Q: The target is a YjgF-like protein: MSVASTHPSLSIVSTPNAPGAIGPYSQAIKVGDLLFCSGCLPVDPSTGAIPDDVAAQTKQALKNLRAVVEAGGSELGKVAKTTVFLKNMNDFLTVNKYYEDAFGDHKPARSAVEVARLPKDVLVEIECIASLK
The starting minibinder is: DLIRDLVEAQERTERQMRIVREDPTEENVRRFKELLEEFNEAKNLVIYESSPEEAKENAPIAKRSHRKRVEAFDFAQELDQ

Here is the predicted structure of the unmutated complex.
Amino acid sequence: MSVASTHPSLSIVSTPNAPGAIGPYSQAIKVGDLLFCSGCLPVDPSTGAIPDDVAAQTKQALKNLRAVVEAGGSELGKVAKTTVFLKNMNDFLTVNKYYEDAFGDHKPARSAVEVARLPKDVLVEIECIASLK
Amino acid sequence: DLIRDLVEAQERTERQMRIVREDPTEENVRRFKELLEEFNEAKNLVIYESSPEEAKENAPIAKRSHRKRVEAFDFAQELDQ
């Protein structure tokens, strides 16, 4: 039994400035006053390139996250919760450096976890929930 | 050939954009949005399915096509206003 269409209480977010959704998902969804963003991979949306090291990958993932958040009508300063997925927890200090650069003085709630494998064998993926108010 | 498919999808979208600019009927706008969706799908395949070697080799073409895709997206946004 399939769902016929997206319920009108939800708004789909799409932007060419972050990697597109390939598969049955959206880059982000708005519902009420909240924006739910899919995990952003460190893929360059123009070329498909994935940087070799975790520092460059973190910068790209955060750039993509910013693009999705802004396309949803929010901003990084309104991000309430992040989840950081790491291939290797030993990269956490490096990831934190660029994470802090992106969020500045704002400190979202956060979970950081090590995972067995990420899509495209990337080293980092970041998702978030942001306020629309 | 993923990059060839991308360029073909781009060209179809650009032709339809010219048609819409001259004659913005509901049918022509609907056709443009269908082609833009195909263009987006072709780009996603290049991004997600290319080998690292193919991605490096095709980067100049993919980058130019990305600019055209952004232009098409902006055009679609204008039509919705």

A: Every structure and effect described here comes from a computed prediction, not a measurement.

Q: Good or bad for predicted binding: A59K+H66S?

A: Very bad. In the binder's third helix, A59 rests against the target's T47, and H66 against its P45 and S46. The mutant has no reliable pose, and either replacement could be responsible.

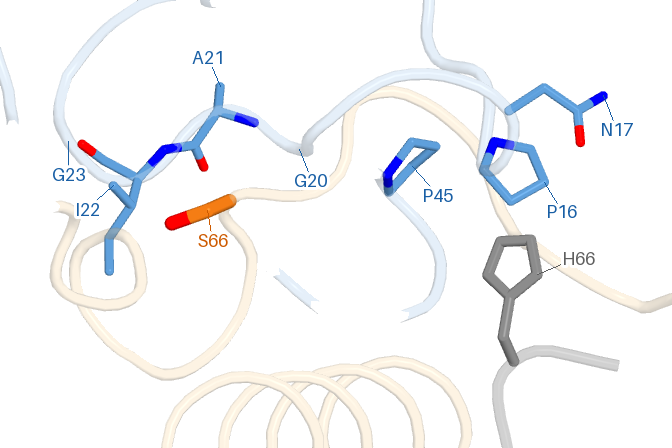
H66S overlaid on the earlier pose near the target's P16 and P45, with the old side chain gray, the new one orange and target residues blue. These views use one predicted model apiece and draw its polar contacts as dashes; the text follows the consensus of the predictions, so the two can differ.

Q: How does R18E+N44A compare with the working design, still the starting sequence, in predicted affinity?

A: It falls short. Position 18, in the first helix, makes no lasting contact either way. N44, in the second, touches the target's G20 and I22 and hydrogen-bonds to its A21 backbone, whereas alanine keeps only I22. Losing the amide is the likelier cause, though it is not tested alone.

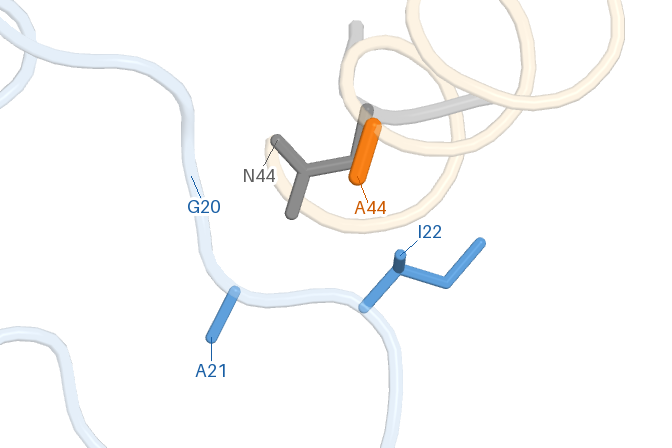
N44A beside the target's G20, A21 and I22.

Q: Which way does predicted binding move with H66I?

A: Sharply downward, leaving no dependable pose. This replacement alone shows that H66 matters. Its flat, polar ring may fit beside the target's P45 and S46 in a way that branched, nonpolar isoleucine cannot.

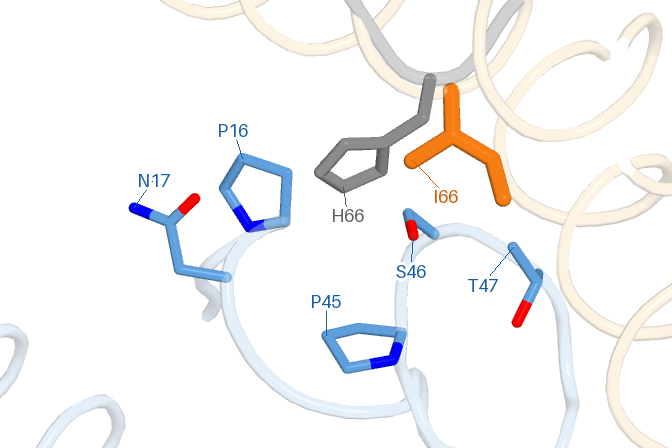
H66I overlaid on the earlier pose near the target's P16, P45 and S46.

Q: Does predicted binding survive D74E intact?

A: Yes, intact. Neither acid at this third-helix position holds a contact with the target, so the extra length seems immaterial.

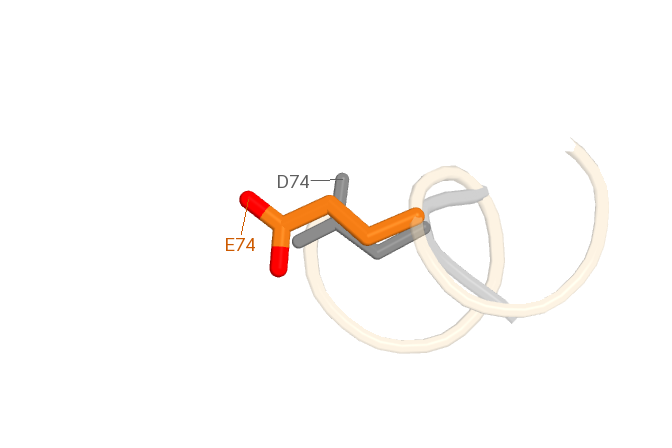
D74E, with no target residue close enough to draw.

Q: Is Y48E+V70A expected to be good or bad for binding?

A: Bad. Y48, in the second helix, lies against the target's I22, hydrogen-bonds to its G20 backbone and uses its own backbone to bond with K120. Glutamate keeps I22 and forms a salt bridge with K120, but loses both hydrogen bonds. In the third helix, V70 packs against the target's P16, which alanine only grazes. The binder's N44 also loses its hydrogen bond. The salt bridge apparently cannot offset these losses.

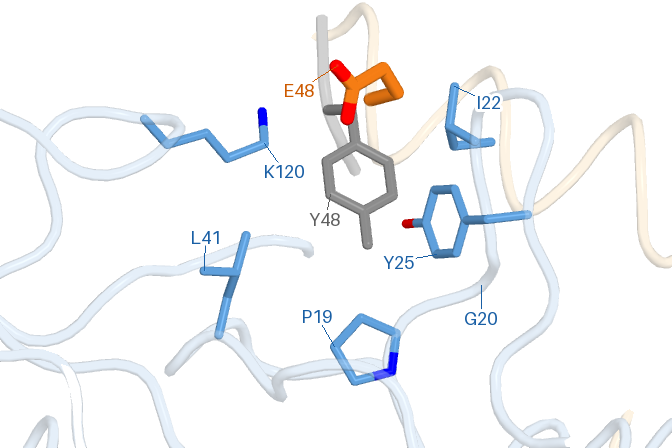
Y48E near the target's G20, I22 and K120.

Q: How does Y48L compare in modelled affinity?

A: It falls short of the working design. Leucine retains the backbone bond to the target's K120 but loses G20 and I22. A hydrophobic side chain alone seems unable to stand in for tyrosine's ring and hydroxyl.

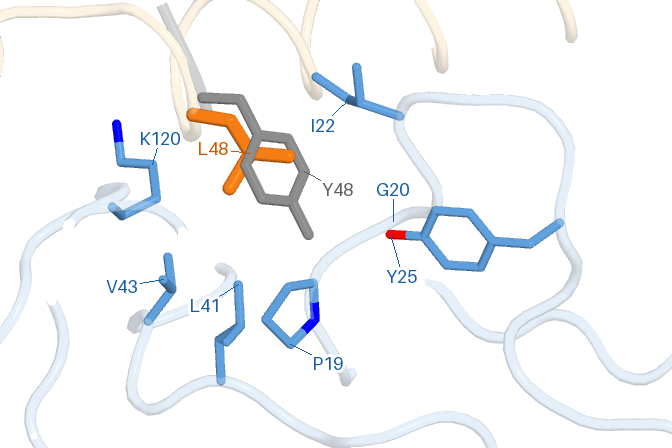
Y48L near the target's G20, I22 and K120.

Q: In which direction does E49P+R69K shift predicted binding?

A: Steeply downward, with no trustworthy pose. E49 has no steady target contact, while R69, in the third helix, leans on the target's P16. Proline could distort the second helix just after the binder's Y48, but the lysine cannot be ruled out.

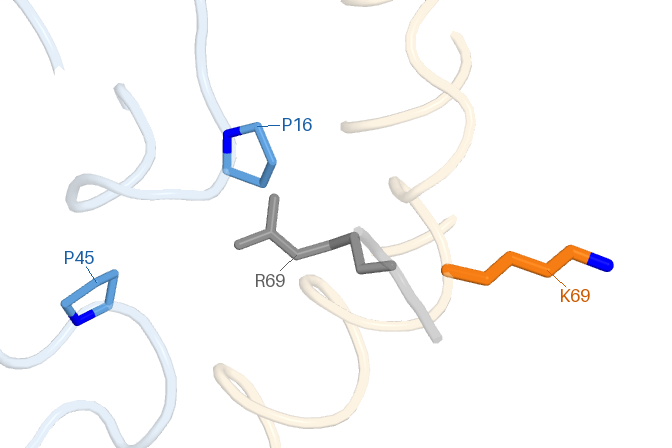
R69K near the target's P16 and P45.

Q: Is binding predicted to survive N44A+H66Y?

A: No, it weakens greatly, and the model settles on no pose. Alanine removes the amide that bonds to the target's A21, and tyrosine puts a larger ring where histidine meets its P45 and S46. The result fits the sensitivity of binder position 66, without isolating it.

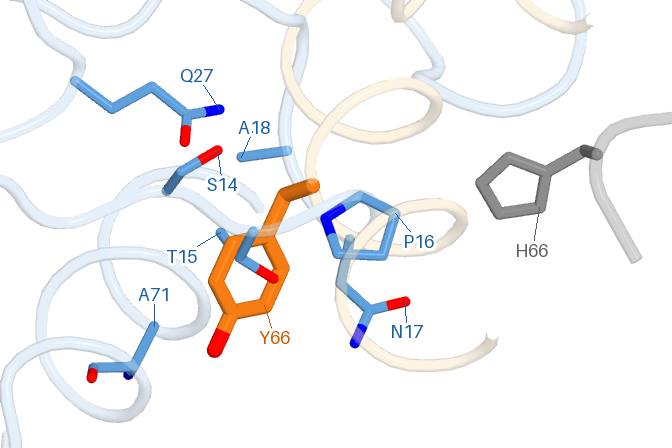
H66Y overlaid on the earlier pose near the target's T15, P16 and N17.

Q: Good or bad in the prediction: Y48H+A59Y?

A: Bad. Histidine preserves tyrosine's contacts with the target's G20, I22 and K120, and Y59 adds the target's A49 to T47. The binder's N44 slips off I22, but otherwise the contacts do little to explain the drop.

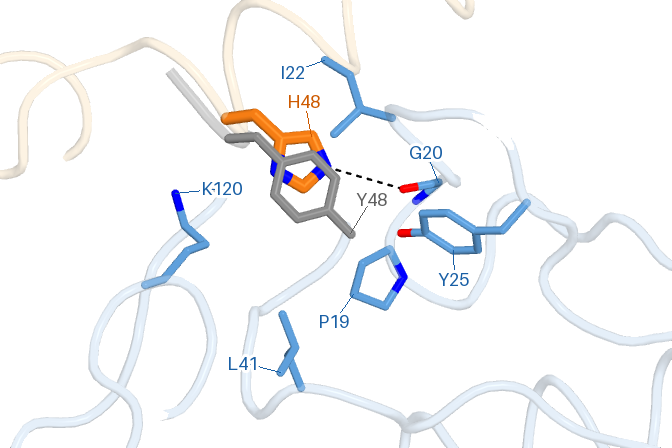
Y48H near the target's G20, I22 and K120.

Q: How does A59V+F73L measure up in predicted affinity?

A: It falls short. Valine keeps alanine's contact with the target's T47. F73, in the third helix, spans the target's S14, T15 and P16, while leucine reaches only P16. The binder's H66 trades P45 for a hydrogen bond to P16, and its R69 leaves P16. Reduced coverage of this loop may be the cost.

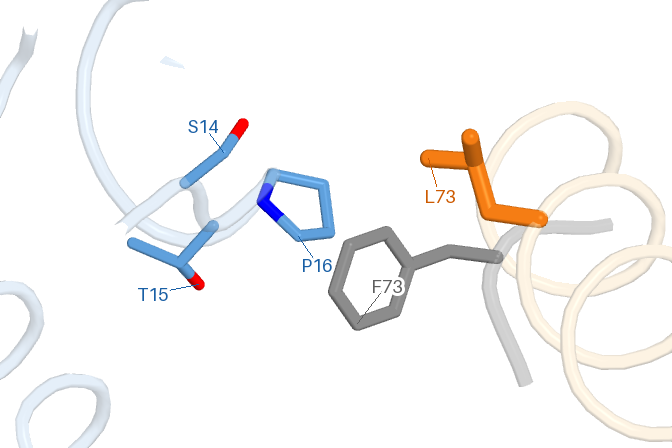
F73L beside the target's S14, T15 and P16.

Q: Which way does computed binding go with Y48R+A62T?

A: Downward, and the pose is uncertain. Arginine removes the ring that meets the target's I22 and brings positive charge near its K120. Threonine enlarges a third-helix alanine that only brushes the target's S46 and T47. Either could contribute, though every mutant so far lacking Y48 fares worse.

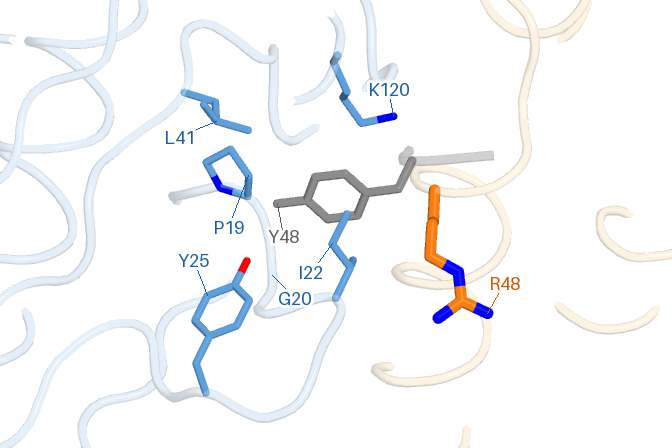
Y48R near the target's G20, I22 and K120.

Q: Does modelled binding come through K43V+V70A intact?

A: No, it weakens. K43, in the second helix, touches the target's S46 and hydrogen-bonds to its backbone; short, nonpolar valine does neither. A70 again only skims the target's P16, and the binder's N44 loses G20 and A21. Despite new packing by the binder's I47 and Y48, the grip on both loops seems to loosen.

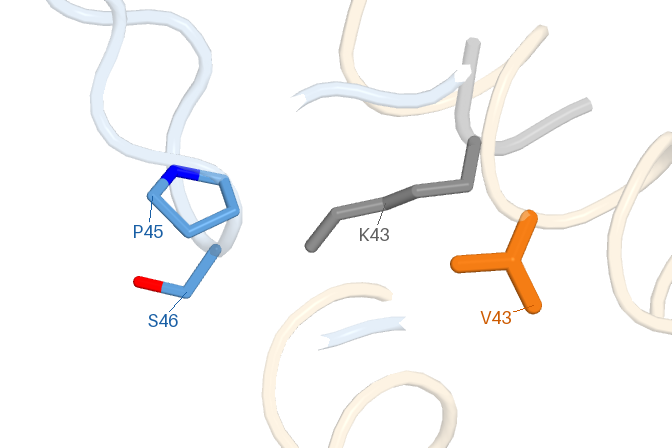
K43V near the target's P45 and S46.

Q: Is E49D good or bad for predicted binding?

A: Neither. The charge is preserved, and neither side chain engages the target steadily.

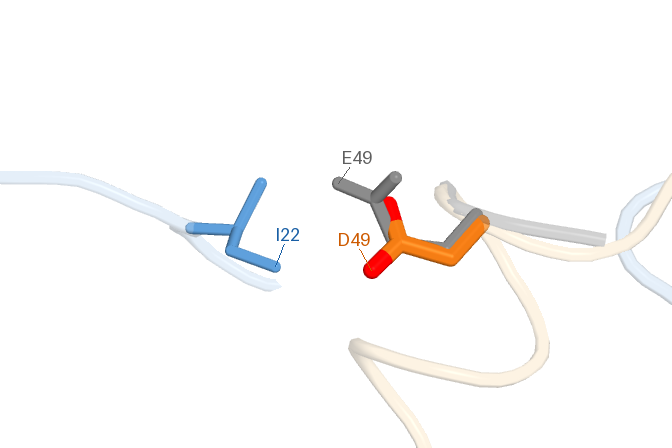
E49D near the target's I22.

Q: How does L45V compare in expected affinity?

A: It matches the working design closely. Both side chains at this second-helix position merely graze the target's I22, so there is probably little to lose.

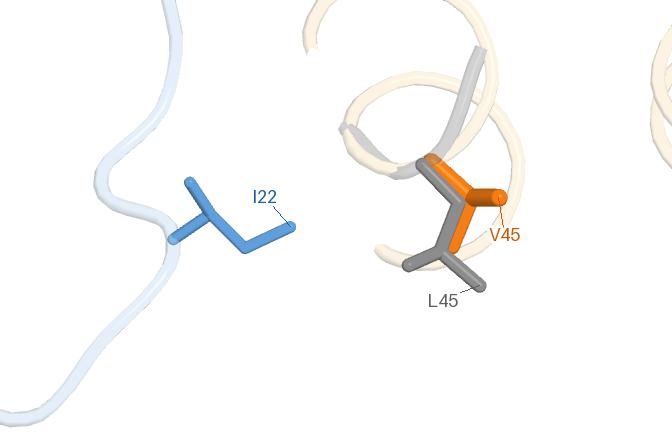
L45V near the target's I22.

Q: What is the direction of any predicted change with L45Q+A59Y?

A: There is essentially none. Glutamine brushes the target's I22 as leucine does, and Y59 again reaches its A49 as well as T47. The binder's Y48 gains packing against K120 while its N44 loses I22. Since Y59 is tolerated here, histidine becomes the likelier cause of the drop with Y48H+A59Y.

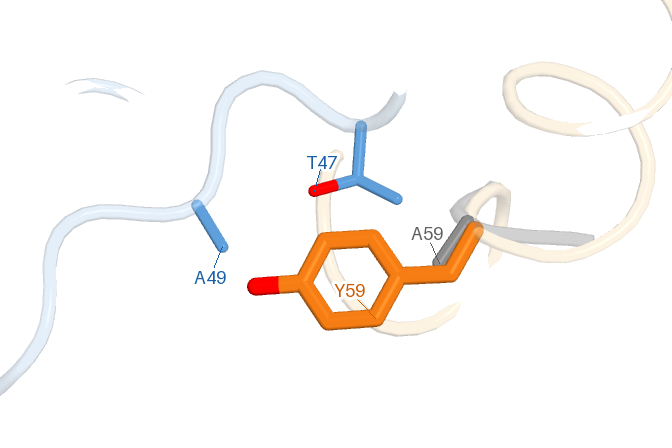
A59Y beside the target's T47 and A49.

Q: Is binding expected to survive S50A+A62M?

A: Yes, about unchanged. Position 50, in a binder loop, goes from grazing the target's K120 to bonding with it through the backbone, and methionine packs against T47 more fully than A62 does. Other bonds appear, but the binder's K43 shifts from S46 to P45, and its I47 leaves P45. The gains and losses may cancel.

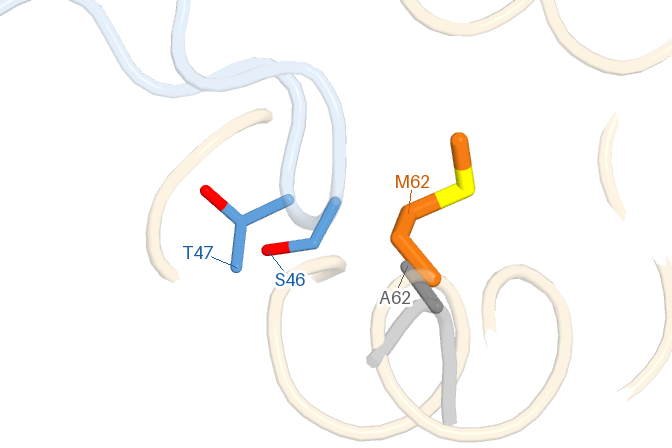
A62M beside the target's S46 and T47.

Q: Good or bad for computed binding: R69Q?

A: Very good, and this mutant becomes the working design. Glutamine touches the target's P16 just as arginine does. Meanwhile the binder's H66 gives up P45 for a hydrogen bond to the P16 backbone, and its I47 gains T47. A shorter, neutral side chain may let the helix seat better. The H66 switch is not a full explanation, since A59V+F73L shows it too.

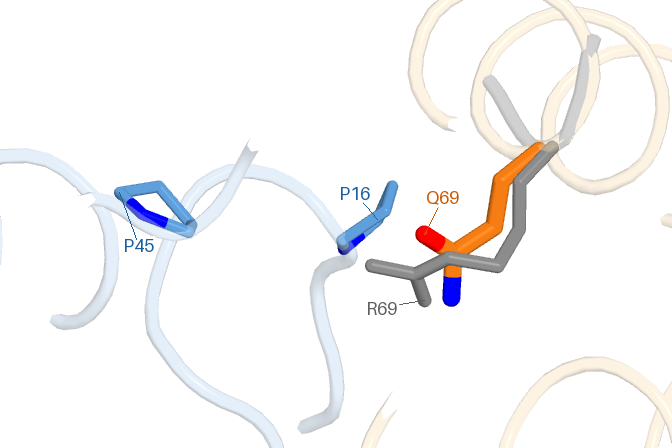
R69Q near the target's P16 and P45.

Q: How does F73L compare with this new working design in predicted affinity?

A: It falls short. Leucine again keeps only the target's P16, losing S14 and T15. The binder's Q69 leaves P16, and its H66 and K43 lose their hydrogen bonds to P16 and S46. Here the leucine alone is responsible, perhaps because it unsettles neighboring contacts.

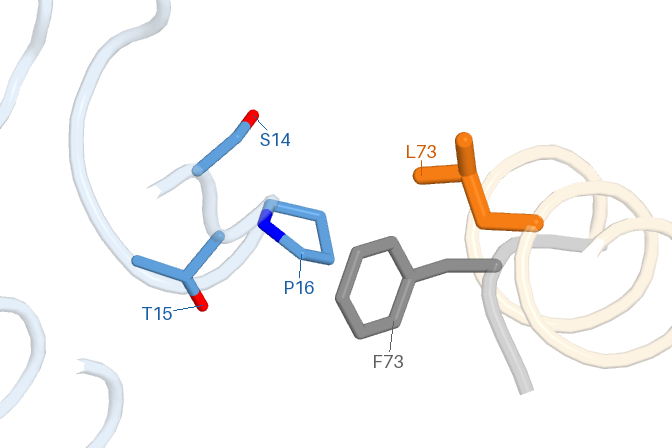
F73L beside the target's S14, T15 and P16.

Q: Which way does predicted binding move with A55L+F73H?

A: Upward, and both replacements join R69Q in the working design. In the third helix, A55 only grazes the target's T47, whereas leucine packs against G48. H73 touches only the target's P16, as L73 does, but the binder's H66 and K43 keep their hydrogen bonds, despite some lost packing at K43 and I47. Covering S14 and T15 therefore seems dispensable. The gain could come from either replacement or both.

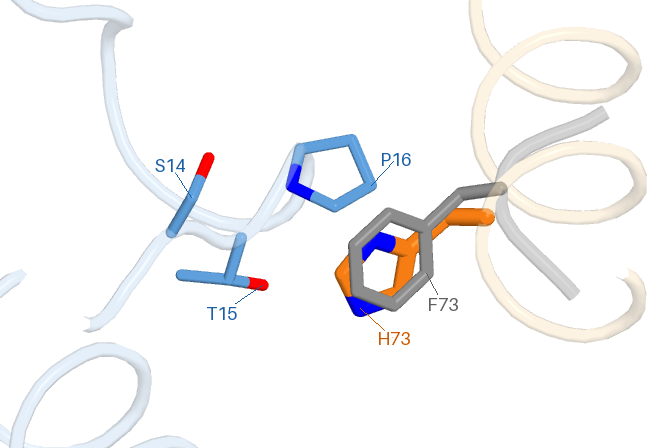
F73H beside the target's S14, T15 and P16.

Q: Which design is best overall?

A: The one carrying A55L+R69Q+F73H, predicted with a confident interface to bind far better than the start: DLIRDLVEAQERTERQMRIVREDPTEENVRRFKELLEEFNEAKNLVIYESSPEELKENAPIAKRSHRKQVEAHDFAQELDQ

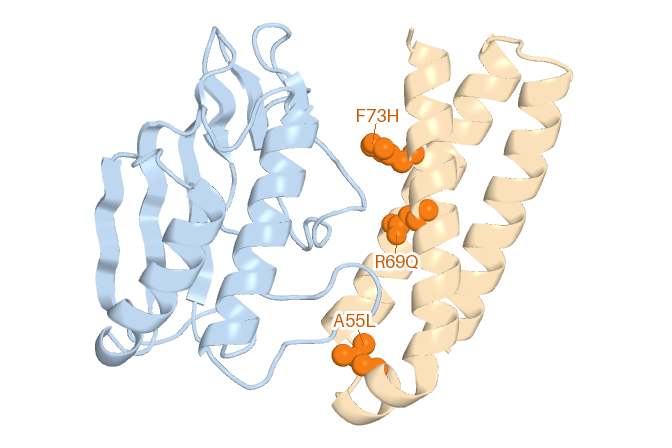
The final complex, with the target pale blue, the binder pale orange and side chains that differ from the start as orange spheres.

Q: What does this target want from a binder?

A: The predictions favor polar groups that bond to the backbone of its loops, backed by close packing. In the binder's second helix, that means lysine at 43 for the target's P45 and S46, an amide at 44 for G20 and A21, and tyrosine at 48 for G20, I22 and K120. The binder's I47, L55, A59 and K63 cover the target's T47 and G48, with room for a larger residue at 59.

Around the target's P16, they favor histidine at binder position 66, neutral glutamine over arginine at 69, valine at 70 and a flat ring at 73. The binder's peripheral positions 45, 49 and 74 tolerate conservative replacements.

The clearest things to avoid are replacing the binder's H66 or Y48 and putting leucine at 73. Shortening K43, N44 or V70, or placing proline at 49, also looks unfavorable, though that evidence comes only from paired replacements.